Side-chain replacements in an antibody Fv against a Providencia fimbrial operon regulator

The starting design is an antibody Fv that sits with both variable domains against a fimbrial operon regulator from Providencia, or possibly one domain of it. All structures here, and every gain, loss or lack of change, are computed rather than measured.

Target: MKMANDNNINENSVVMRTAKYLRLSRVEKSLTGTDLGKLLNLSQQQISRYENGQSAISINSLEAYLKVLGKNWMDYFDSVILGNEN

Starting design: VH: QVQLQQSGPRLVRPSQTLSLTCAISGDSISGLFTFWSWIRQSPSRGLEWLGRTYYIEGWRNDYAVSVKSRITVNPDTSRNQFTLQLNSVTPEDTALYYCARFAYDIESGEREFHVYWGQGTLVTVSS VL: QSALTQPASVSGSPGQSITISCTGTSSDFGDLTLVNWYQQHPDKAPKVLLREVSDRASGVSSRFSGSKSGNTASLTISGLQAEDQADYHCSSIAKNKELVFGGGTKLTVL

Predicted structure:
């Protein structure tokens, strides 16, 4: 979680949009952070750091994350790279 | 350093096909999260995106609705370039044409978005 | 005519701050979360200044900053200099996935 007075947070960055996409995709599957951590062999704390944009995620880790959530690269691309939110 | 070099004819007659080539150096055309785009500029319409090609589980294209019936953008991986074909041109297609690279670097800690433009090609459509 | 609305022109004196707006509708762009800004000098290709509303491209002066409020994004140039005289364009991604540019703003430095 970032501090309320951090003026350098870009909520529209690809990092933050990726984090939001991963969280929403996990919630869509009705998985807790602990549940997803078990599937990815990660701690719940690491899941939280990815989903809050507090840690960088490698392409390999992102691909594994998407696969577990039933998403492919085109789904990610359409939502995060070519997608505005409603 | 990524560079985009444009080539192609500068005068095209109405009803013919406008064809341009964008050669890429310093990067591979097959990069993930990289859009290879054509954009044109005219005094009356400003900057206007025409379409793009990109590789995500195969080659894909997106085209602007305004030109979708007339446009083709093709990658050429062997020559590391991509092309624009715009069929059935009219004087309204007279513009300065740019190719451009729009890319996200997802793997770096910096999470950078990069935009590179070709030098531009002024294409006149007239008899 | 562009679905992203910019003022046609803006002027300022050296040392002043100026702001250029870029407005899109929710029907075309949703929440307008993806906005880029470009600077274009005469006879040159556009050059990206800001990405994703507020992220400065490499080598771009901190005098350039960006923000968004509602469906309006803003480019602010502080400490205006003569070389800032140029055209400025915004862009975003429409709901149909098209890249859309604003009509452009001519900045004159007096």
């Amino acid at each position: 979680m970032k501090m309320a007075n951090d003026n350098n947070i870009n909520e529209n960055s690809v990092v933050m949009r990726t984090a939001k996409y991963l969280r929403l995709s996990r919630v869509e599957k009705s998985l807790t952070g602990t549940d997803l951590g078990k599937l990815l062999n990660l701690s719940q704390q690491q899941i939280s750091r990815y989903e809050n944009g507090q840690s960088a995620i490698s392409i390999n880790s992102l691909e594994a994350y998407l696969k577990v959530l039933g998403k492919n690269w085109m789904d990610y691309f359409d939502s995060v790279i070519l997608g505005n939110e409603n | 350093q990524v560079q985009l070099q444009q080539s192609g004819p500068r005068l095209v007659r109405p009803s013919q096909t406008l064809s341009l080539t964008c050669a890429i150096s310093g990067d591979s055309i097959s990069g993930l999260f990289t859009f290879w785009s054509w954009i044109r500029q005219s005094p009356s319409r400003g900057l206007e995106w025409l379409g793009r090609t990109y590789y995500i589980e195969g080659w894909r294209n997106d085209y602007a609705v305004s030109v979708k019936s007339r446009i083709t953008v093709n990658p050429d991986t062997s020559r590391n370039q991509f092309t624009l074909q715009l069929n059935s041109v009219t004087p309204e297609d007279t513009a300065l044409y740019y190719c451009a690279r729009f890319a996200y670097d997802i793997e770096s800690g910096e999470r950078e978005f990069h935009v590179y433009w070709g030098q531009g090609t002024l294409v006149t459509v007239s008899s | 005519q562009s679905a992203l609305t910019q003022p046609a022109s803006v002027s300022g004196s050296p040392g002043q701050s100026i702001t250029i707006s870029c407005t899109g509708t929710s029907s075309d762009f949703g929440d307008l979360t993806l906005v880029n800004w470009y600077q274009q000098h005469p006879d040159k290709a556009p050059k990206v200044l800001l990405r994703e509303v507020s992220d400065r491209a490499s080598g771009v002066s901190s005098r350039f900053s960006g923000s968004k409020s509602g469906n309006t994004a803003s480019l602010t140039i502080s400490g205006l200099q003569a070389e800032d005289q140029a055209d400025y364009h915004c862009s975003s991604i429409a709901k149909n996935k098209e890249l859309v540019f604003g009509g452009g703003t001519k900045l004159t430095v007096l």

Numbering runs sequentially along each chain, without an antibody scheme. Heavy-chain F33, F35, Y54 and I56 cover a hydrophobic, mostly helical surface formed by target W73, M74, Y76, F77, I81 and L82, while CDR-H3 reaches across to target V14, V15 and I59. The light chain hydrogen-bonds to the target's C-terminal tail around N84, and light-chain E52 lies against target N10, S13 and V14, forming a salt bridge with R17. Each round starts from the best design so far, called the parent, and is compared with it.

1. Heavy-chain Y104H replaces a CDR-H3 tyrosine that rests on target I81. The replacement is predicted to be tolerated, with no real gain, so the parent stays. Histidine also rests on I81, which suggests that a smaller ring can supply this contact.

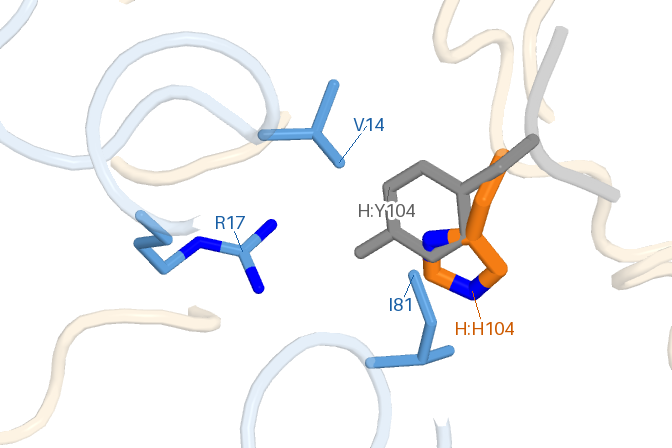
Heavy-chain Y104H, with the old side chain in gray, the new one in orange, and target V14, R17 and I81 in blue. These views use one predicted model apiece and draw its polar contacts as dashes; only those that persist from model to model count as bonds in the text.

2. Heavy-chain Y104S exchanges the same tyrosine over target I81 for serine. This is predicted to impair binding and is not kept. Serine only grazes I81. Taken with the histidine result, this implies that the position needs enough bulk to reach the isoleucine, and that a hydroxyl alone is no substitute.

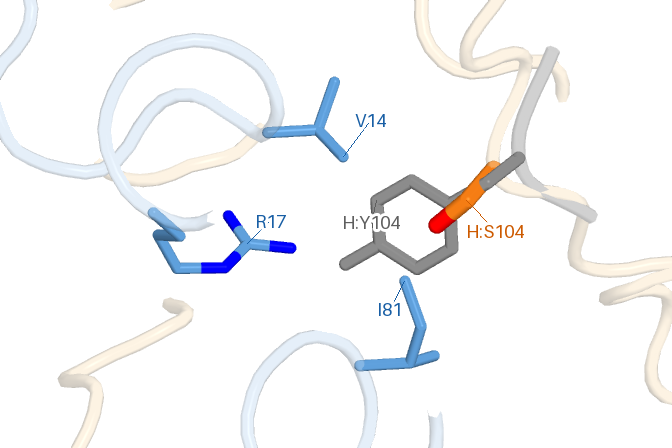
Heavy-chain Y104S beside target V14, R17 and I81.

3. Light-chain F29L alters a CDR-L1 residue whose backbone hydrogen-bonds to target N84. Leucine is predicted to destabilize the complex, and phenylalanine stays. The bond disappears, as does the packing of nearby light-chain D31 against target E85, although light-chain L34 picks up target N12. Since the lost bond came from the main chain, the ring probably acts indirectly, by holding the loop in shape.

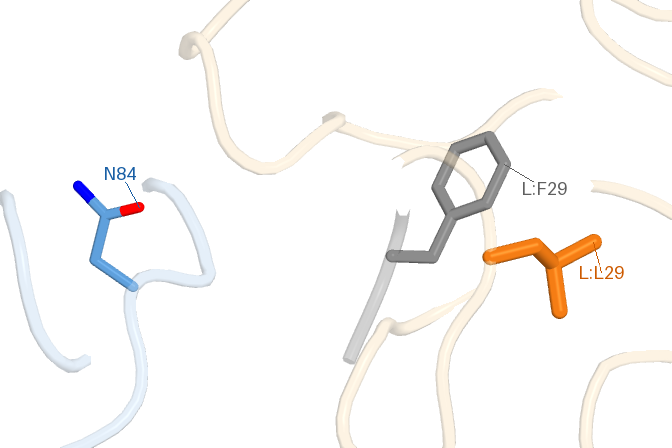
Light-chain F29L near target N84.

4. Light-chain K95H changes a CDR-L3 lysine that just brushes N86, the target's last residue. The predicted effect is neutral, and the parent is unchanged. Histidine hydrogen-bonds to N86, and light-chain T33 gains a bond to the backbone of target E85. Such bonds may be worth little at a chain end, where water competes for them.

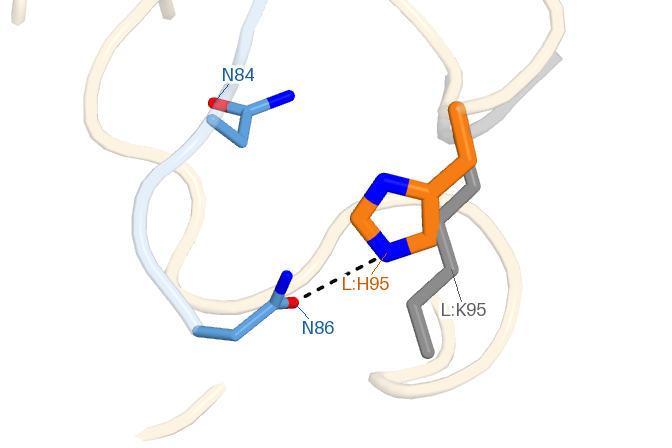
Light-chain K95H with target N84 and N86.

5. Light-chain D31Y/D55T/S92Y touches all three light-chain loops. D31 shares a main-chain hydrogen bond with target E85 and lies against E85 and N86, whereas D55 and S92 only skim target N10 and N84, respectively. The combination is predicted to be damaging and is dropped. None of the new residues keeps a steady hold on the target. Losing the bond to E85 is a plausible cause, but the three effects cannot be separated.

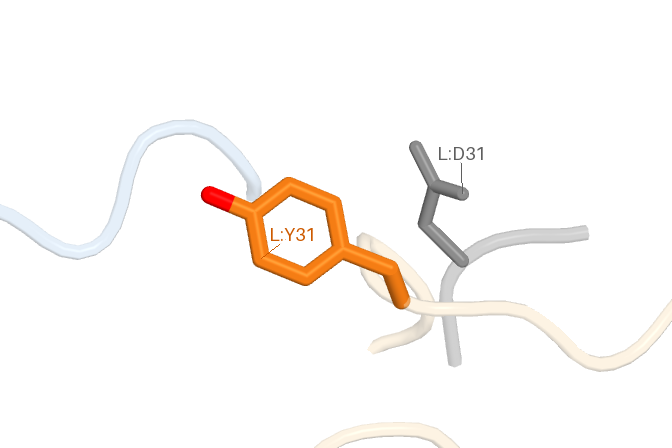
Light-chain D31Y, with the old binder laid onto the new pose and no target residue close enough to draw.

6. Light-chain D31A, made alone, trims the aspartate next to target E85 and N86 to a methyl group. It is predicted to improve binding, and this design becomes the parent. Alanine preserves the main-chain bond with E85, and light-chain T33 adds its own bond to the E85 backbone. That addition also appeared in round 4 without benefit, so the likelier explanation is the removal of a negative charge beside the target's glutamate.

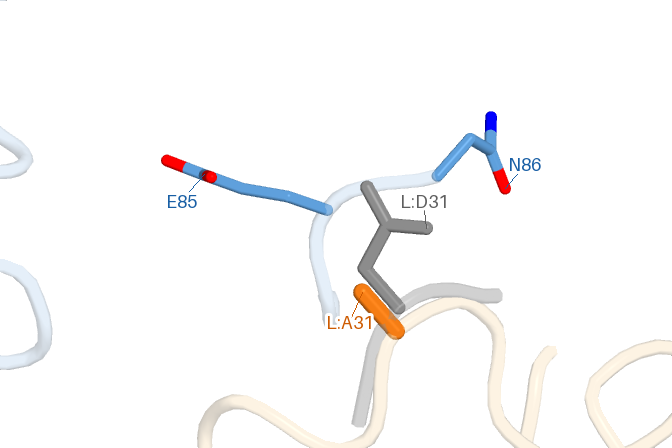
Light-chain D31A next to target E85 and N86.

7. Light-chain K97R replaces a CDR-L3 lysine that, in this parent, forms a salt bridge with target D78 and leans on L82. Arginine is predicted to be tolerated but is not carried forward. It makes the same contacts, so either long, positively charged side chain seems to serve.

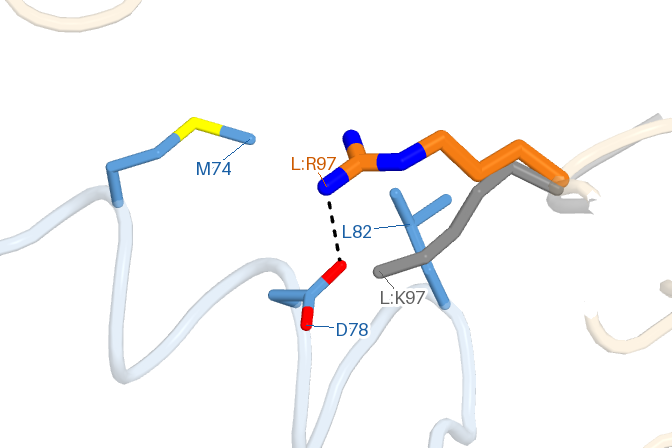
Light-chain K97R with target M74, D78 and L82.

8. Heavy-chain R52M/I56V/I106F acts along the hydrophobic surface. In the parent, R52 hardly reaches target L82, I56 covers target W73, M74 and F77, and I106 contacts target V14 and Y76. Together the replacements are predicted to stabilize the complex, and all three enter the parent. M52 now packs against L82, V56 keeps the isoleucine's partners, and F106 lies on V14 and I59. Elsewhere in the heavy chain, F33 gains target I81, Y54 moves from target M74 to L82, and Y104 hydrogen-bonds to target R17, while E107 lets go of target S58 and I59. Better nonpolar packing probably outweighs these losses, though no single replacement can take the credit.

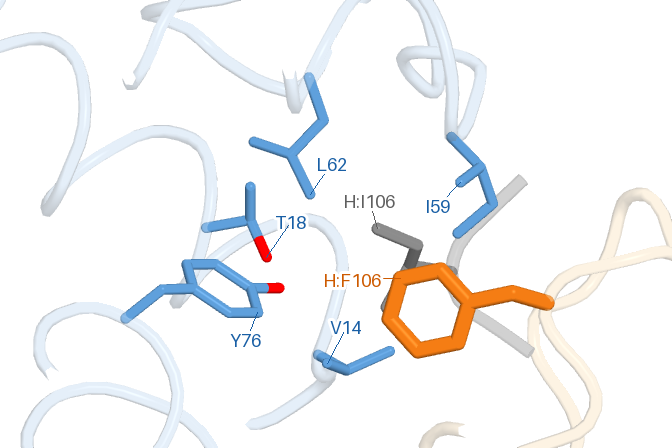
Heavy-chain I106F among target V14, T18, I59, L62 and Y76.

9. Light-chain E52D shortens a CDR-L2 glutamate by one methylene. That residue pairs with target R17, hydrogen-bonds to the V14 backbone, touches S13 and bonds to N10 through its own backbone. The replacement is predicted to impair binding severely, and the parent stands. No reliable pose emerges for the variant, so its contacts cannot be read. One possibility is that aspartate is too short to satisfy these partners comfortably while the rest of the Fv stays seated.

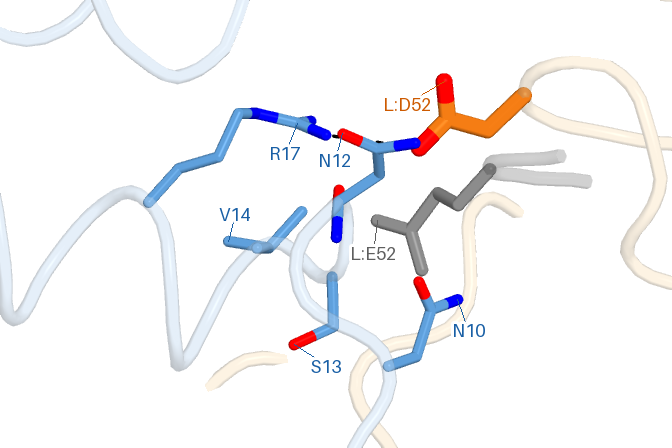
Light-chain E52D with target N10, N12, S13, V14 and R17.

10. Heavy-chain R111P puts proline in place of a CDR-H3 arginine that lies across target V14 and V15 and hydrogen-bonds to the I57 backbone. Predicted binding is about the same, so arginine remains. Proline cannot donate that bond but still covers both valines, and heavy-chain E57 gains a bond to the backbone of target W73. Nonpolar contact appears to matter more here than charge.

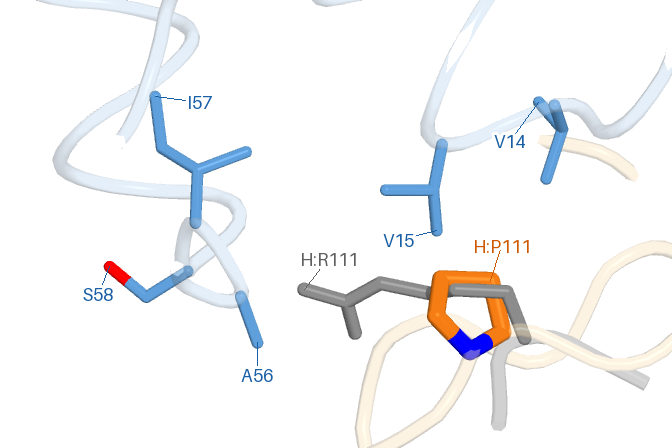
Heavy-chain R111P beside target V14, V15, A56, I57 and S58.

11. Heavy-chain F106I is combined with light-chain L32N/T33V. F106 sits on target V14 and I59, and L32 has only a glancing contact with target N84. T33 touches target N12 and E85 and hydrogen-bonds to N84 and the E85 backbone. This set is predicted to be highly damaging and is discarded. I106 still reaches V14 and I59, but N32 has no lasting contact and V33 loses the threonine's hydrogen bonds. Heavy-chain contacts also rearrange, with Y104 losing its bond to target R17. Valine is shaped like threonine but lacks the hydroxyl, which makes T33V the leading suspect, although it is not tested alone.

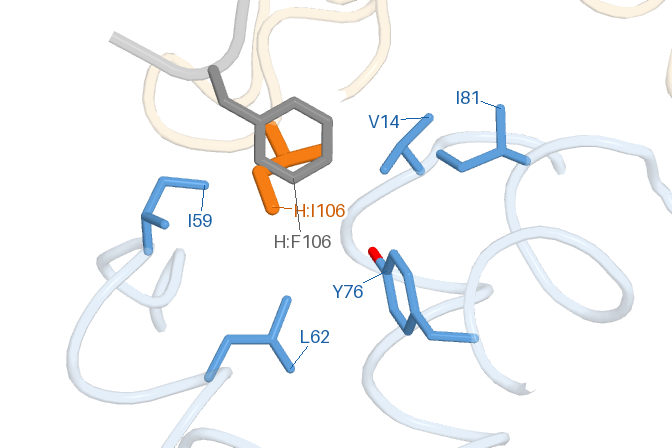
Heavy-chain F106I among target V14, I59, L62, Y76 and I81.

12. Light-chain A31F adds a ring to the alanine whose backbone pairs with that of target E85. The replacement is predicted to destabilize the complex, so alanine is retained. Phenylalanine touches E85 but gives up the main-chain bond, and light-chain I93 comes away from target L82. The tyrosine in round 5 lacked this bond too, suggesting that a bulky ring here keeps the two backbones from lining up.

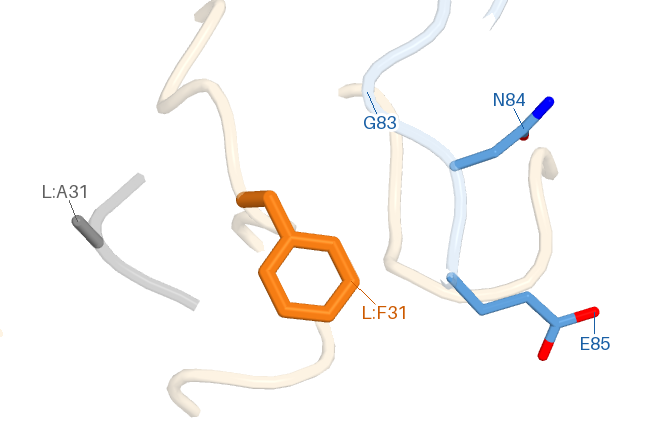
Light-chain A31F near target G83, N84 and E85, with the old binder laid onto the new pose.

13. Heavy-chain Y54L/E57S/R60H remodels CDR-H2, where Y54 contacts target L82, E57 contacts W73, and R60 lies along M74 while forming a salt bridge with D78. A large loss of binding is predicted, and none of the three is kept. L54 packs against target F77 instead, S57 scarcely meets W73, and H60 keeps M74 without the salt bridge. Farther away, light-chain L34 loses its backbone bond to target N84. The shorter side chains probably sacrifice both coverage and charge pairing, in unknown proportions.

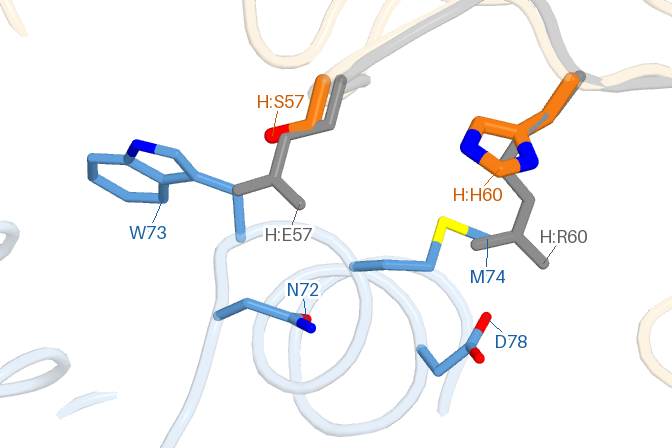
Heavy-chain R60H and E57S with target N72, W73, M74 and D78.

14. Heavy-chain G109E gives an acidic side chain to a CDR-H3 glycine in marginal contact with target A56. It is predicted to be advantageous and joins the parent. The glutamate only brushes target V15 and A56, so the contacts do not explain the gain. Replacing glycine might make the loop less flexible, but that is conjecture.

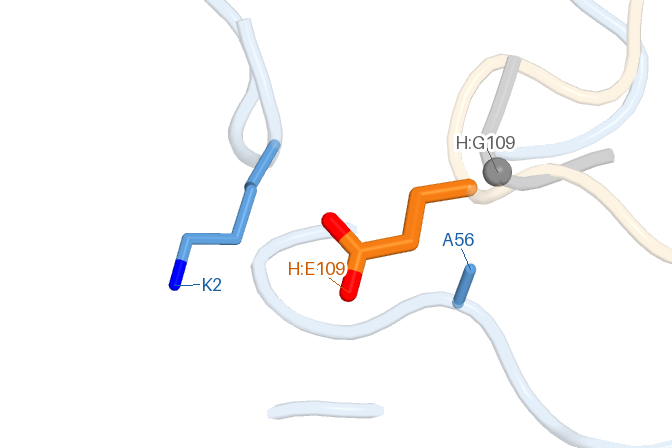
Heavy-chain G109E near target K2 and A56.

15. Light-chain E52D/S54K/D55E changes the glutamate that engages target N10, S13, V14 and R17, along with two neighbours at the very edge of contact with N10. The set is predicted to destabilize the complex greatly, and the parent is kept. Here D52 retains the glutamate's contacts, while K54 meets N10 and bonds to the backbone of target I9, and E55 stays peripheral. However, the pose shifts: despite some new contacts elsewhere, heavy-chain F35 and Y54 lose target L82, and heavy-chain L32 loses target F77. Read with round 9, this suggests that the shorter acid reaches its partners only at a cost to the overall fit, though the other replacements may contribute.

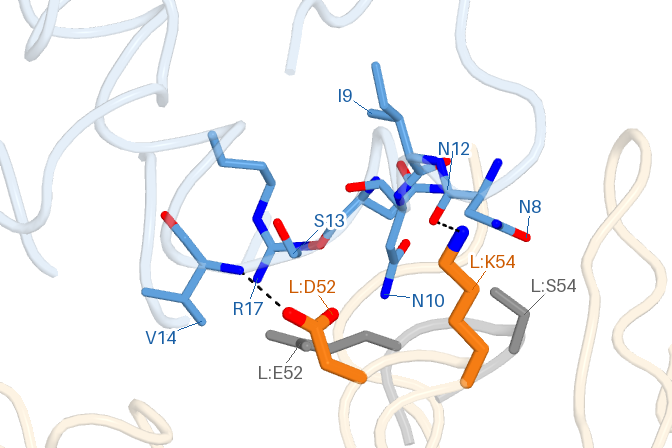
Light-chain E52D and S54K with target N8, I9, N10, N12, S13, V14 and R17.

The best design overall comes from round 14 and carries light-chain D31A with heavy-chain R52M/I56V/I106F/G109E. It is predicted to bind far better than the starting design, and its interface is modelled with confidence.

Final design: VH: QVQLQQSGPRLVRPSQTLSLTCAISGDSISGLFTFWSWIRQSPSRGLEWLGMTYYVEGWRNDYAVSVKSRITVNPDTSRNQFTLQLNSVTPEDTALYYCARFAYDFESEEREFHVYWGQGTLVTVSS VL: QSALTQPASVSGSPGQSITISCTGTSSDFGALTLVNWYQQHPDKAPKVLLREVSDRASGVSSRFSGSKSGNTASLTISGLQAEDQADYHCSSIAKNKELVFGGGTKLTVL

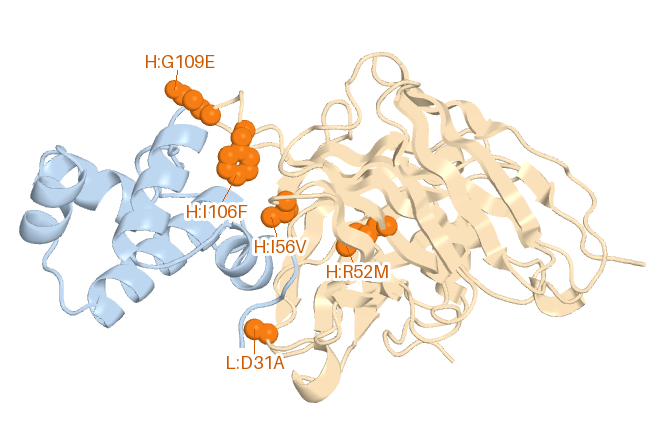
The whole final complex, with the target in pale blue, the binder in pale orange, and side chains that differ from the start as orange spheres.

Against this target, the predictions favor broad nonpolar coverage by the heavy chain. Heavy-chain L32, F33, F35, Y54 and V56 cover the surface from target W73 to L82. Heavy-chain position 104 prefers a ring over target I81, and position 111 can cover target V14 and V15 with either arginine or proline. Heavy-chain M52, V56 and F106 are favored as a set, and glutamate is favored over glycine at 109 for reasons that remain unclear.

From the light chain, the predictions favor precisely placed polar contacts: glutamate at 52 for target R17 and the V14 backbone, probably threonine at 33 for target N84 and E85, and lysine or arginine at 97 near target D78. Phenylalanine at light-chain 29 and alanine at 31 appear to support the backbone bonds to the target's tail. The changes to avoid are shortening light-chain E52, putting a bulky ring or an acid at light-chain 31, cutting heavy-chain 104 down to serine, and shrinking heavy-chain 54, 57 and 60 together.